# Antibody replacements against an HxlR-type helix-turn-helix protein

The target is a bacterial protein containing an HxlR-type helix-turn-helix domain, and the sequence shown may cover only that domain. Its site combines helices, strands and connecting loops, with nonpolar side chains set among polar and acidic ones.

Target sequence: MARSRFGEPAGEQIEVCPVTQTQDIIAGKWKIIILWNLSTQTRRFNELQRLLPNISKGILTRQLRELEEDQMVHREVYKEVPPKVEYSLTPLGQSFIPILQSMGEWSKKNLVSK

Starting antibody Fv: VH: EVQLQESGAELMKPGASVKISCKATGYTFTKYSMEWIKQRPGHSLEWIGEILIKRGLTYYNEKVKGKVTFTADASSNTAYMQLSSLTSEDSAVYYCARLPYGPAYWGQGTTLTVSS VL: DIELTQSPATLSVTPGDSVSLSCRASQSVNSLLHWYQQKSHESPRLLIKYASQSESGIPSRFSGSGSGTDFTLSINSVETEDFGVYFCQQRYLGSGTFGGGTKLDIK

Co-folded model of the target and the binder:
């Protein structure tokens, strides 16, 4: 059951607001930042952990699994010795990046001075 | 082995419709998207679009809006591209391809000839 | 709509030469640019993904570099099997645009 992000209360009959559907996919401290770091390159787990200061291994694992379940992130296991695991954006995940760019531009204009 | 097997060559008349298939084997079909690419003789590769198989989400090149429809059948591991209202401009080789999130694969190409 | 401009259109070389092929995007695609080789009457083959990562089984004489708008495919000591057409593809914003290709010919 979802509540509208723009202050529209959920009624007796539950209709999922499109913005709330997006929020459900990207909610949490780290998912947006993970998507942003994957927008530039495929990355291994340890690289993502280094790029996201103070994230615990357990939290990163859970965030990546949720993103994979929502089909925003793809996890590939290469058959080599030792096995290589890489994370990348799916087409759905990649289609979200212009929205993140817009968030950055809004912040640049409205929240960051000089 | 991963294989993408496309349907055979097509000879069509202007105004008709055609449906090209791409059968995927050797991997979990719903884990990936499927791209479609056009190549006219002596020309570059032209991206037609893609389908994210699990969600059925389709993304089309703006230039093909209204001409192309992607579908997929997860039970047969087959992706489809339908071209409508054929013209001589549609004569080309059409490839299906799996995106390079991991190893990339291409179908063998389907030659479509539209005689005017 | 992101345009990819490949240059030169044709490159005539002798086996053993080293060459660089250029792909320039009309706006940043970060590192989401891939390089393909297509030989006559064949399907394309992925050489380099994400600007600089070699696909499995690709000879080490192929390498890629660049990010943002300017990308280069380098071939050290071209071999006769390398002749064909090379395409770049971006996969960043809303499409999978290909460049016009660079034909690598024997001189």
């Amino acid at each position: 059951m979802a509540r509208s992000r723009f202050g529209e209360p959920a009624g007796e009959q539950i209709e999922v607001c499109p913005v709330t559907q997006t929020q459900d996919i990207i909610a949490g401290k780290w998912k947006i930042i993970i998507l942003w770091n994957l927008s530039t390159q495929t990355r291994r787990f340890n690289e993502l952990q280094r790029l996201l200061p103070n994230i615990s291994k357990g939290i990163l694992t859970r965030q990546l699994r949720e993103l994979e379940e929502d089909q925003m992130v793809h996890r590939e296991v290469y058959k080599e010795v030792p096995p290589k695991v890489e994370y990348s954006l799916t087409p759905l995940g990649q289609s979200f990046i212009p929205i993140l760019q817009s968030m950055g531009e809004w912040s640049k204009k409205n929240l960051v001075s000089k | 082995e991963v294989q993408l097997q496309e349907s055979g060559a097509e000879l069509m008349k202007p105004g008709a419709s055609v449906k090209i298939s791409c059968k995927a084997t050797g991997y979990t079909f719903t884990k990936y998207s499927m791209e479609w690419i056009k190549q006219r003789p002596g020309h570059s590769l032209e991206w037609i679009g893609e389908i994210l198989i699990k969600r059925g989400l389709t993304y089309y090149n703006e230039k093909v809006k209204g001409k192309v429809t992607f579908t997929a059948d997860a039970s047969s591991n087959t992706a489809y591209m339908q071209l409508s209202s054929l013209t001589s401009e549609d004569s080309a080789v059409y490839y299906c391809a799996r995106l390079p999130y991991g190893p990339a694969y291409w179908g063998q190409g389907t030659t479509l000839t539209v005689s005017s | 709509d992101i345009e990819l401009t490949q240059s030169p259109a044709t490159l005539s070389v002798t086996p053993g030469d080293s060459v660089s092929l250029s792909c320039r995007a009309s706006q940043s695609v970060n590192s989401l640019l891939h390089w393909y080789q297509q030989k006559s009457h064949e399907s394309p083959r992925l050489l380099i993904k994400y600007a600089s990562q070699s696909e499995s089984g690709i000879p080490s004489r192929f390498s890629g570099s660049g990010s943002g708008t300017d990308f280069t495919l380098s071939i050290n000591s071209v071999e006769t099997e390398d002749f064909g057409v090379y395409f770049c593809q971006q996969r960043y914003l809303g499409s999978g645009t290909f460049g016009g290709g660079t034909k690598l010919d024997i001189k």

HC and LC mark the antibody's heavy and light chains, each numbered sequentially. All structures and outcomes here come from prediction, and none reflects a measured affinity.

## HC Ile50 and HC Phe102

The first mutant has isoleucine in place of HC Glu50, which rests against target Pro91, and phenylalanine in place of HC Gly102, which grazes target Glu76 and Tyr78. It is computed to be about neutral, so the starting design remains the current lead. HC Ile50 keeps the Pro91 contact, and HC Phe102 meets target His74, Thr90 and Pro91. HC Lys31 and HC Tyr101 lose their packing against His74, perhaps offsetting the gain.

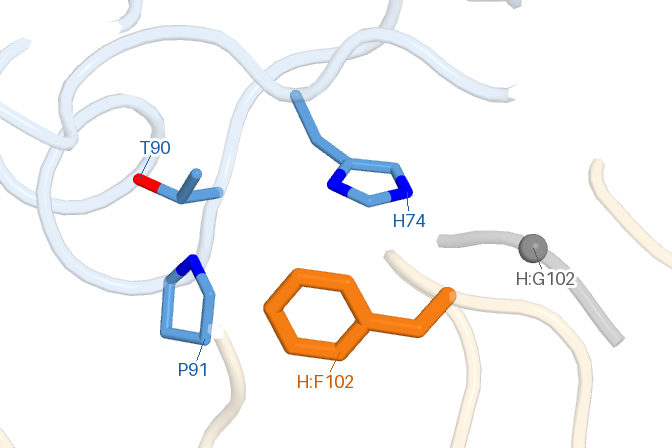
Phenylalanine (orange) in place of HC Gly102 (gray, overlaid on the new pose), with target His74, Thr90 and Pro91 (blue). These views use one predicted model apiece and draw its polar contacts as dashes; the text follows the consensus of the predictions, so the two can differ.

## HC Gly103 and LC Glu53

Glycine goes in place of HC Pro103, which lies against target Glu76 and Tyr78, and glutamate in place of LC Gln53, which hydrogen-bonds to target Thr42. The pair is computed to be strongly unfavorable, with no reliable pose. Losing proline may loosen HC CDR3, though neither replacement is isolated.

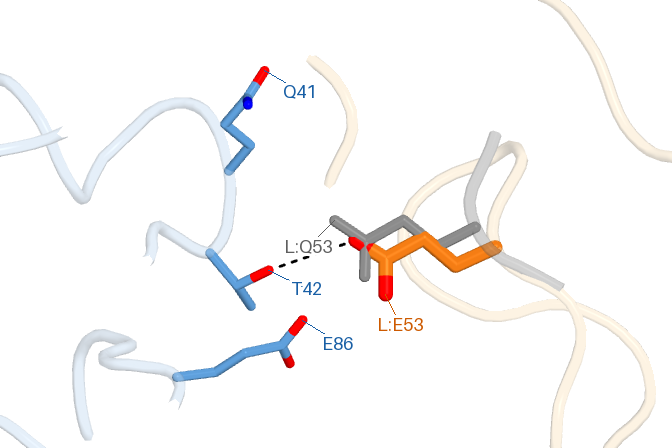
Glutamate in place of LC Gln53, with target Gln41, Thr42 and Glu86.

## HC Asn54 and LC Thr32

HC Lys54 contacts target Gln71, while LC Leu32 skims target Ser39 and Gln94. Asparagine in place of the lysine, with threonine in place of the leucine, is computed to be highly unfavorable. The modelled complex is too uncertain to show why.

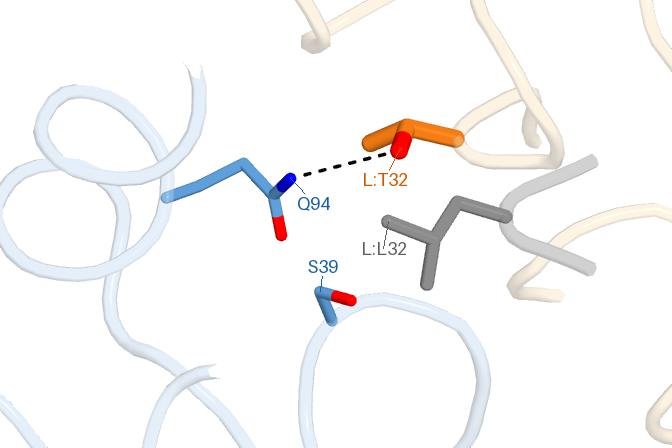
Threonine in place of LC Leu32, with target Ser39 and Gln94.

## HC Leu101, HC Trp103 and LC His31

This mutant has leucine in place of HC Tyr101, tryptophan in place of HC Pro103 and histidine in place of LC Ser31. The tyrosine covers target His74 and Pro91, the proline meets Glu76 and Tyr78, and the serine brushes Thr40. The result is computed to be very unfavorable and gives no dependable structure, possibly because HC CDR3 is reshaped at two contact points.

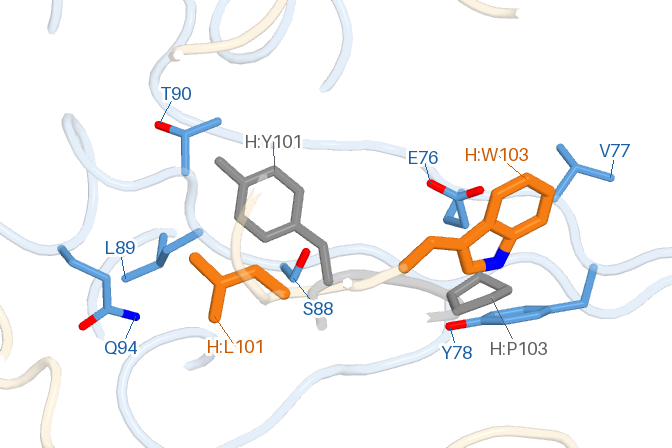
The HC Leu101 and Trp103 replacements, with target Glu76, Tyr78 and Thr90.

## HC Phe32, HC Asn33 and HC Arg52

Phenylalanine stands in place of HC Tyr32, asparagine in place of HC Ser33 and arginine in place of HC Leu52. The tyrosine touches target His74 and hydrogen-bonds to Glu76, the serine grazes Pro91, and the leucine contacts Gln71 and Leu92. Together they are computed to be sharply unfavorable, without a trustworthy pose. Charge beside nonpolar target Leu92 could contribute.

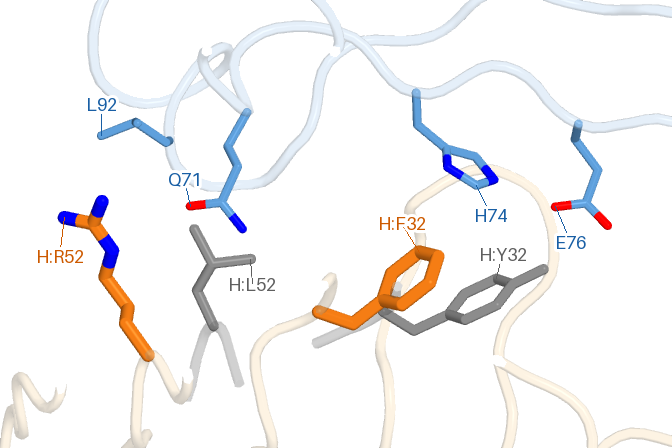
The HC Phe32 and Arg52 replacements, with target Gln71, His74, Glu76 and Leu92.

## HC Trp33 and HC Arg102

HC Ser33 scarcely reaches target Pro91, and HC Gly102 only skims target Glu76 and Tyr78. Tryptophan in place of the serine and arginine in place of the glycine are computed to be strongly unfavorable. No clear pose emerges; two large side chains added together may crowd the interface.

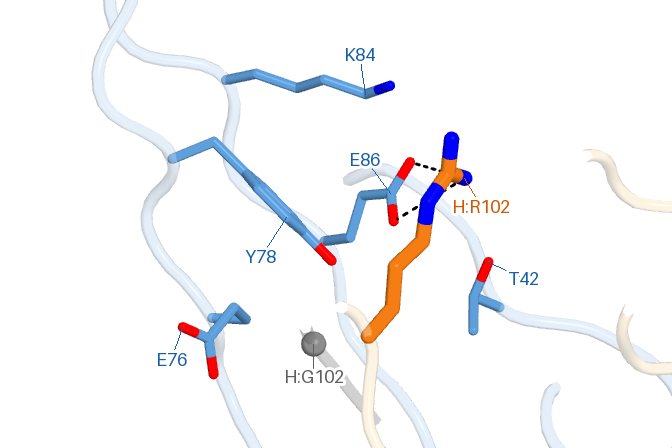
Arginine in place of HC Gly102, with target Glu76, Tyr78 and Glu86.

## HC Ser54 and LC Tyr32

Serine goes in place of HC Lys54, next to target Gln71, and tyrosine in place of LC Leu32, which brushes target Ser39 and Gln94. The computed outcome is essentially unchanged, and neither is kept. HC Ser54 hydrogen-bonds to Gln71, while LC Tyr32 presses on Ser39 and Gln94 and bonds to the target Leu38 backbone. HC Leu52 loses its packing, which may cancel these gains.

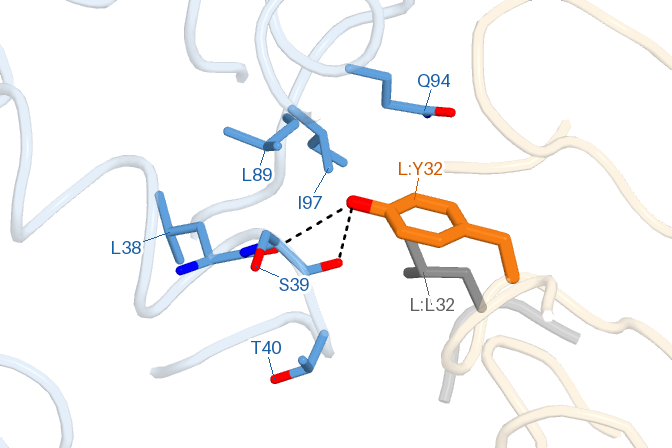
Tyrosine in place of LC Leu32, with target Leu38, Ser39 and Gln94.

## HC Asp31 and HC Ile52

Here aspartate is in place of HC Lys31, which contacts target His74 and the Arg75 backbone, and isoleucine in place of HC Leu52, which meets target Gln71 and Leu92. The mutant is computed to be very unfavorable and cannot be placed reliably. Aspartate may suit the acidic target stretch from Glu68 to Asp70 poorly.

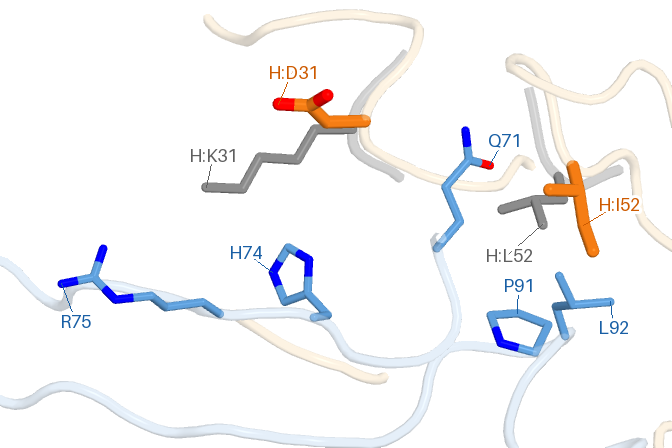
The HC Asp31 and Ile52 replacements, with target Gln71, His74, Arg75 and Leu92.

## HC His59, LC Leu31 and LC Ala50

The replacements are histidine in place of HC Tyr59, leucine in place of LC Ser31 and alanine in place of LC Tyr50. The first position grazes target Pro91 and Leu92, the second grazes Thr40, and the third leans on Thr42. This set is computed to be highly unfavorable, its pose uncertain. Removing the ring beside Thr42 is one possible cause.

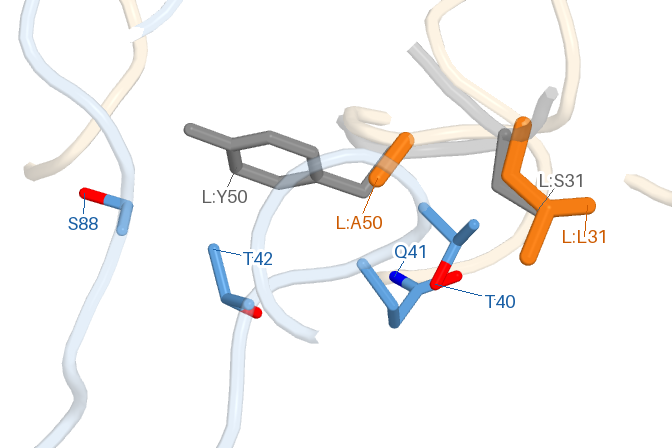
The LC Leu31 and Ala50 replacements overlaid on the earlier pose, with target Thr40, Gln41 and Thr42.

## HC Asn55, LC Gln92 and LC Tyr93

Asparagine goes in place of HC Arg55, which touches target Leu92 and bonds to the Asp70 backbone. It comes with glutamine in place of LC Tyr92, a hydrogen-bond partner of target Gln101, and tyrosine in place of LC Leu93, beside target Pro98. The combination is computed to be strongly unfavorable, with no credible complex. The shorter amides may fail to reach their partners.

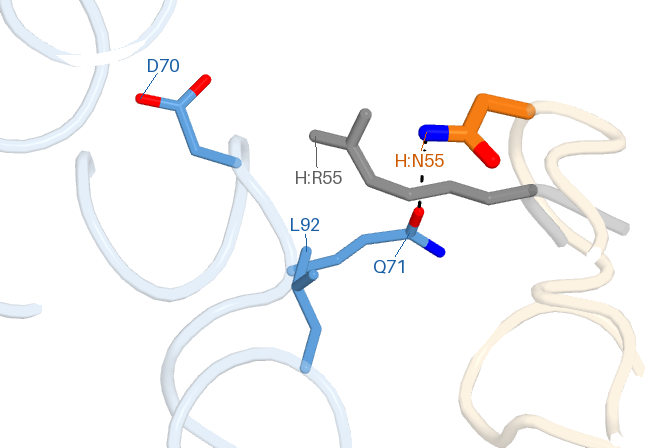
Asparagine in place of HC Arg55, with target Asp70, Gln71 and Leu92.

## HC Tyr33, HC Met50 and HC Ala102

This mutant has tyrosine in place of HC Ser33, methionine in place of HC Glu50 and alanine in place of HC Gly102. The serine grazes target Pro91, the glutamate rests against it, and the glycine skims Glu76 and Tyr78. It is computed to be favorable and becomes the current lead.

HC Tyr33 and HC Met50 both contact Pro91, the tyrosine bonds to the target Leu92 backbone, and HC Ala102 meets target His74, although HC Arg55 loses contacts. Less polar surroundings plausibly suit the proline ring, but no single replacement can take the credit.

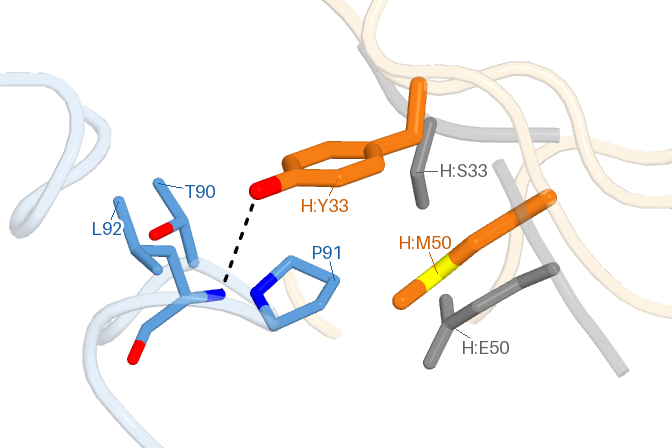
The HC Tyr33 and Met50 replacements, with target Thr90, Pro91 and Leu92.

## HC Thr102, LC Arg31 and LC Phe50

Threonine stands in place of HC Ala102, arginine in place of LC Ser31 and phenylalanine in place of LC Tyr50. In the current lead these touch target His74, Thr40, and Thr40 through Thr42, respectively. The change is computed to be sharply unfavorable, and without a dependable pose the cause stays open.

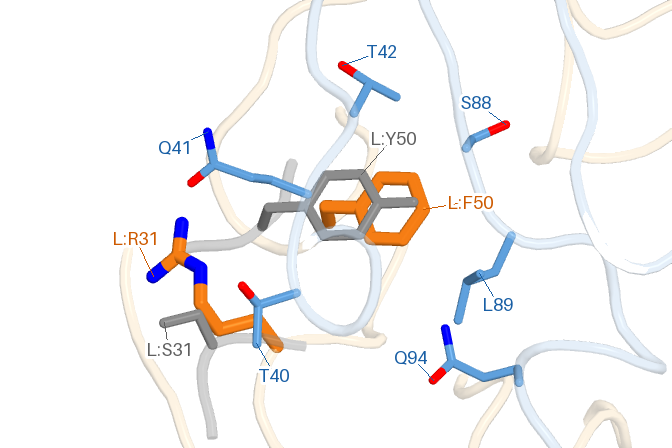
The LC Arg31 and Phe50 replacements, with target Thr40, Gln41 and Thr42.

## LC Trp30 and LC Ile94

Tryptophan goes in place of LC Asn30, now just brushing target Ile97 and Gln101, and isoleucine in place of LC Gly94, which has no consistent contact. The pair is computed to be favorable, and both carry forward.

LC Trp30 lies across target Trp36, Ser39, Thr40 and Ile97 and hydrogen-bonds to Ser39, while LC Ile94 reaches target Ser95. Both probably fill unused space, with the indole offering a broad nonpolar face and a hydrogen-bond donor to a mixed surface.

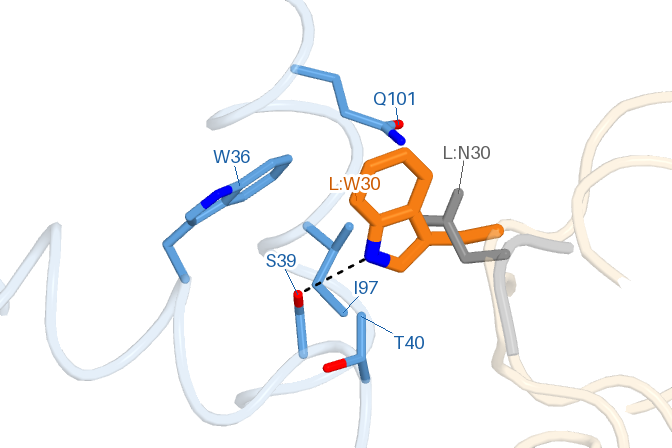
Tryptophan in place of LC Asn30, with target Trp36, Ser39, Thr40 and Ile97.

## LC Glu91 and LC Glu94

Glutamate is put in place of both LC Arg91, which skims target Pro91 and Gln94, and LC Ile94, which contacts target Ser95. This is computed to be very unfavorable, leaving no reliable pose. Burying two carboxylates against an uncharged surface is likely costly.

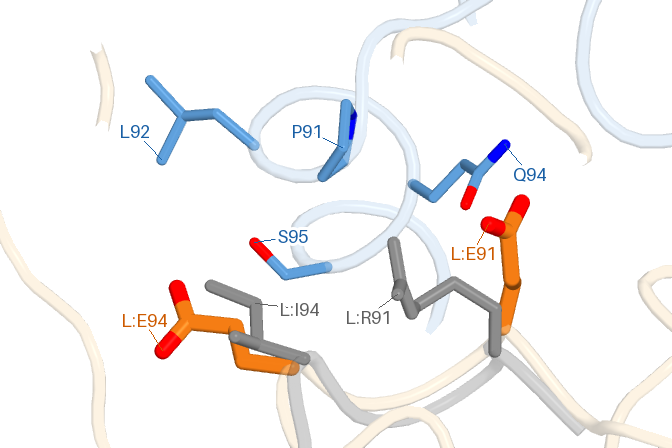
The LC Glu91 and Glu94 replacements overlaid on the earlier pose, with target Pro91, Gln94 and Ser95.

## HC Ser33 and LC Glu53

Serine returns in place of HC Tyr33, which rests on target Pro91, and glutamate goes in place of LC Gln53, which bonds to the side chain and backbone of target Thr42. Computed to be favorable, this mutant becomes the current lead.

LC Glu53 keeps both bonds and adds packing against target Gln41 and Thr42, while HC Ser33 hardly reaches Pro91. HC Lys31 trades its earlier contacts for a salt bridge to target Glu68, and HC Lys54 bonds to the Glu69 backbone, suggesting that the heavy chain resettles. The earlier loss with LC Glu53 may therefore reflect HC Gly103 or the different background.

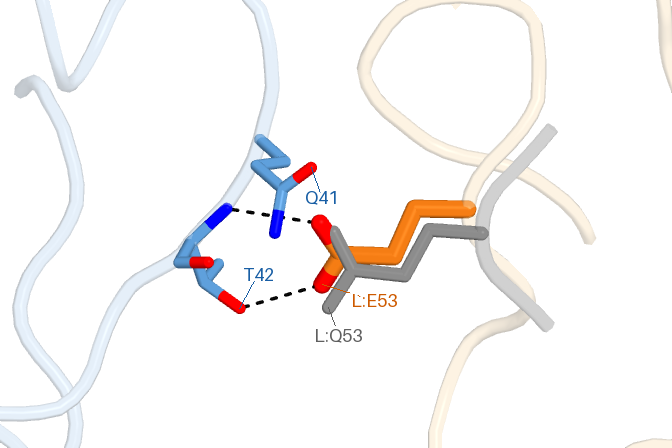
Glutamate in place of LC Gln53, with target Gln41 and Thr42.

## LC Thr31 and LC Arg92

Threonine goes in place of LC Ser31, against target Thr40, and arginine in place of LC Tyr92, which covers target Pro98 and Gln101 and bonds to the latter. The mutant is computed to be strongly unfavorable. LC Thr31 bonds to the Thr40 backbone, but LC Arg92 only grazes target Gln94. LC Trp30 also loses target Trp36 and Ser39, and LC Glu53 nears the like-charged target Glu86. Lost aromatic packing probably outweighs the new bond.

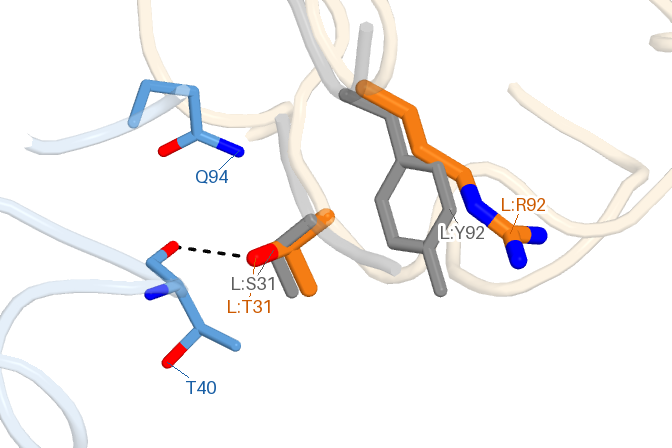
The LC Thr31 and Arg92 replacements, old binder overlaid on the new pose, with target Thr40 and Gln94.

## The resulting design

The best design carries HC Met50, HC Ala102, LC Trp30, LC Glu53 and LC Ile94. It is computed to be far more favorable than the start, with a confidently predicted interface.

Final sequences: VH: EVQLQESGAELMKPGASVKISCKATGYTFTKYSMEWIKQRPGHSLEWIGMILIKRGLTYYNEKVKGKVTFTADASSNTAYMQLSSLTSEDSAVYYCARLPYAPAYWGQGTTLTVSS VL: DIELTQSPATLSVTPGDSVSLSCRASQSVWSLLHWYQQKSHESPRLLIKYASESESGIPSRFSGSGSGTDFTLSINSVETEDFGVYFCQQRYLISGTFGGGTKLDIK

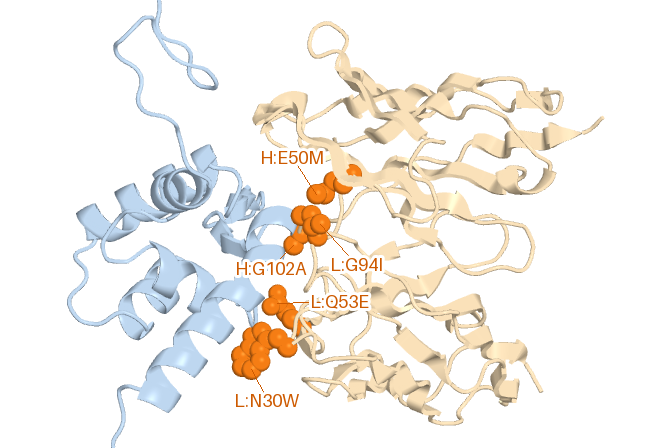
The final complex, with the target pale blue, the binder pale orange and side chains that differ from the start as orange spheres.

The predictions favor nonpolar or aromatic cover for target Pro91 and Leu92, from HC Met50, HC Leu52, HC Tyr101 and LC Ile94. They also favor rings that can hydrogen-bond: LC Trp30 at target Trp36 and Ser39, LC Tyr50 along the Thr40 loop, and LC Tyr92 at Pro98 and Gln101. At the edges, HC Lys31, Lys54 and Arg55 complement the target's acidic stretch, and LC Glu53 bonds to target Thr42.

The predictions argue for keeping HC Ala102 and Pro103, and against acids at HC 31, LC 91 or LC 94, arginine at HC 52, or removing the contacting tyrosines. Every mutant combines replacements, so these preferences for individual positions remain inferences.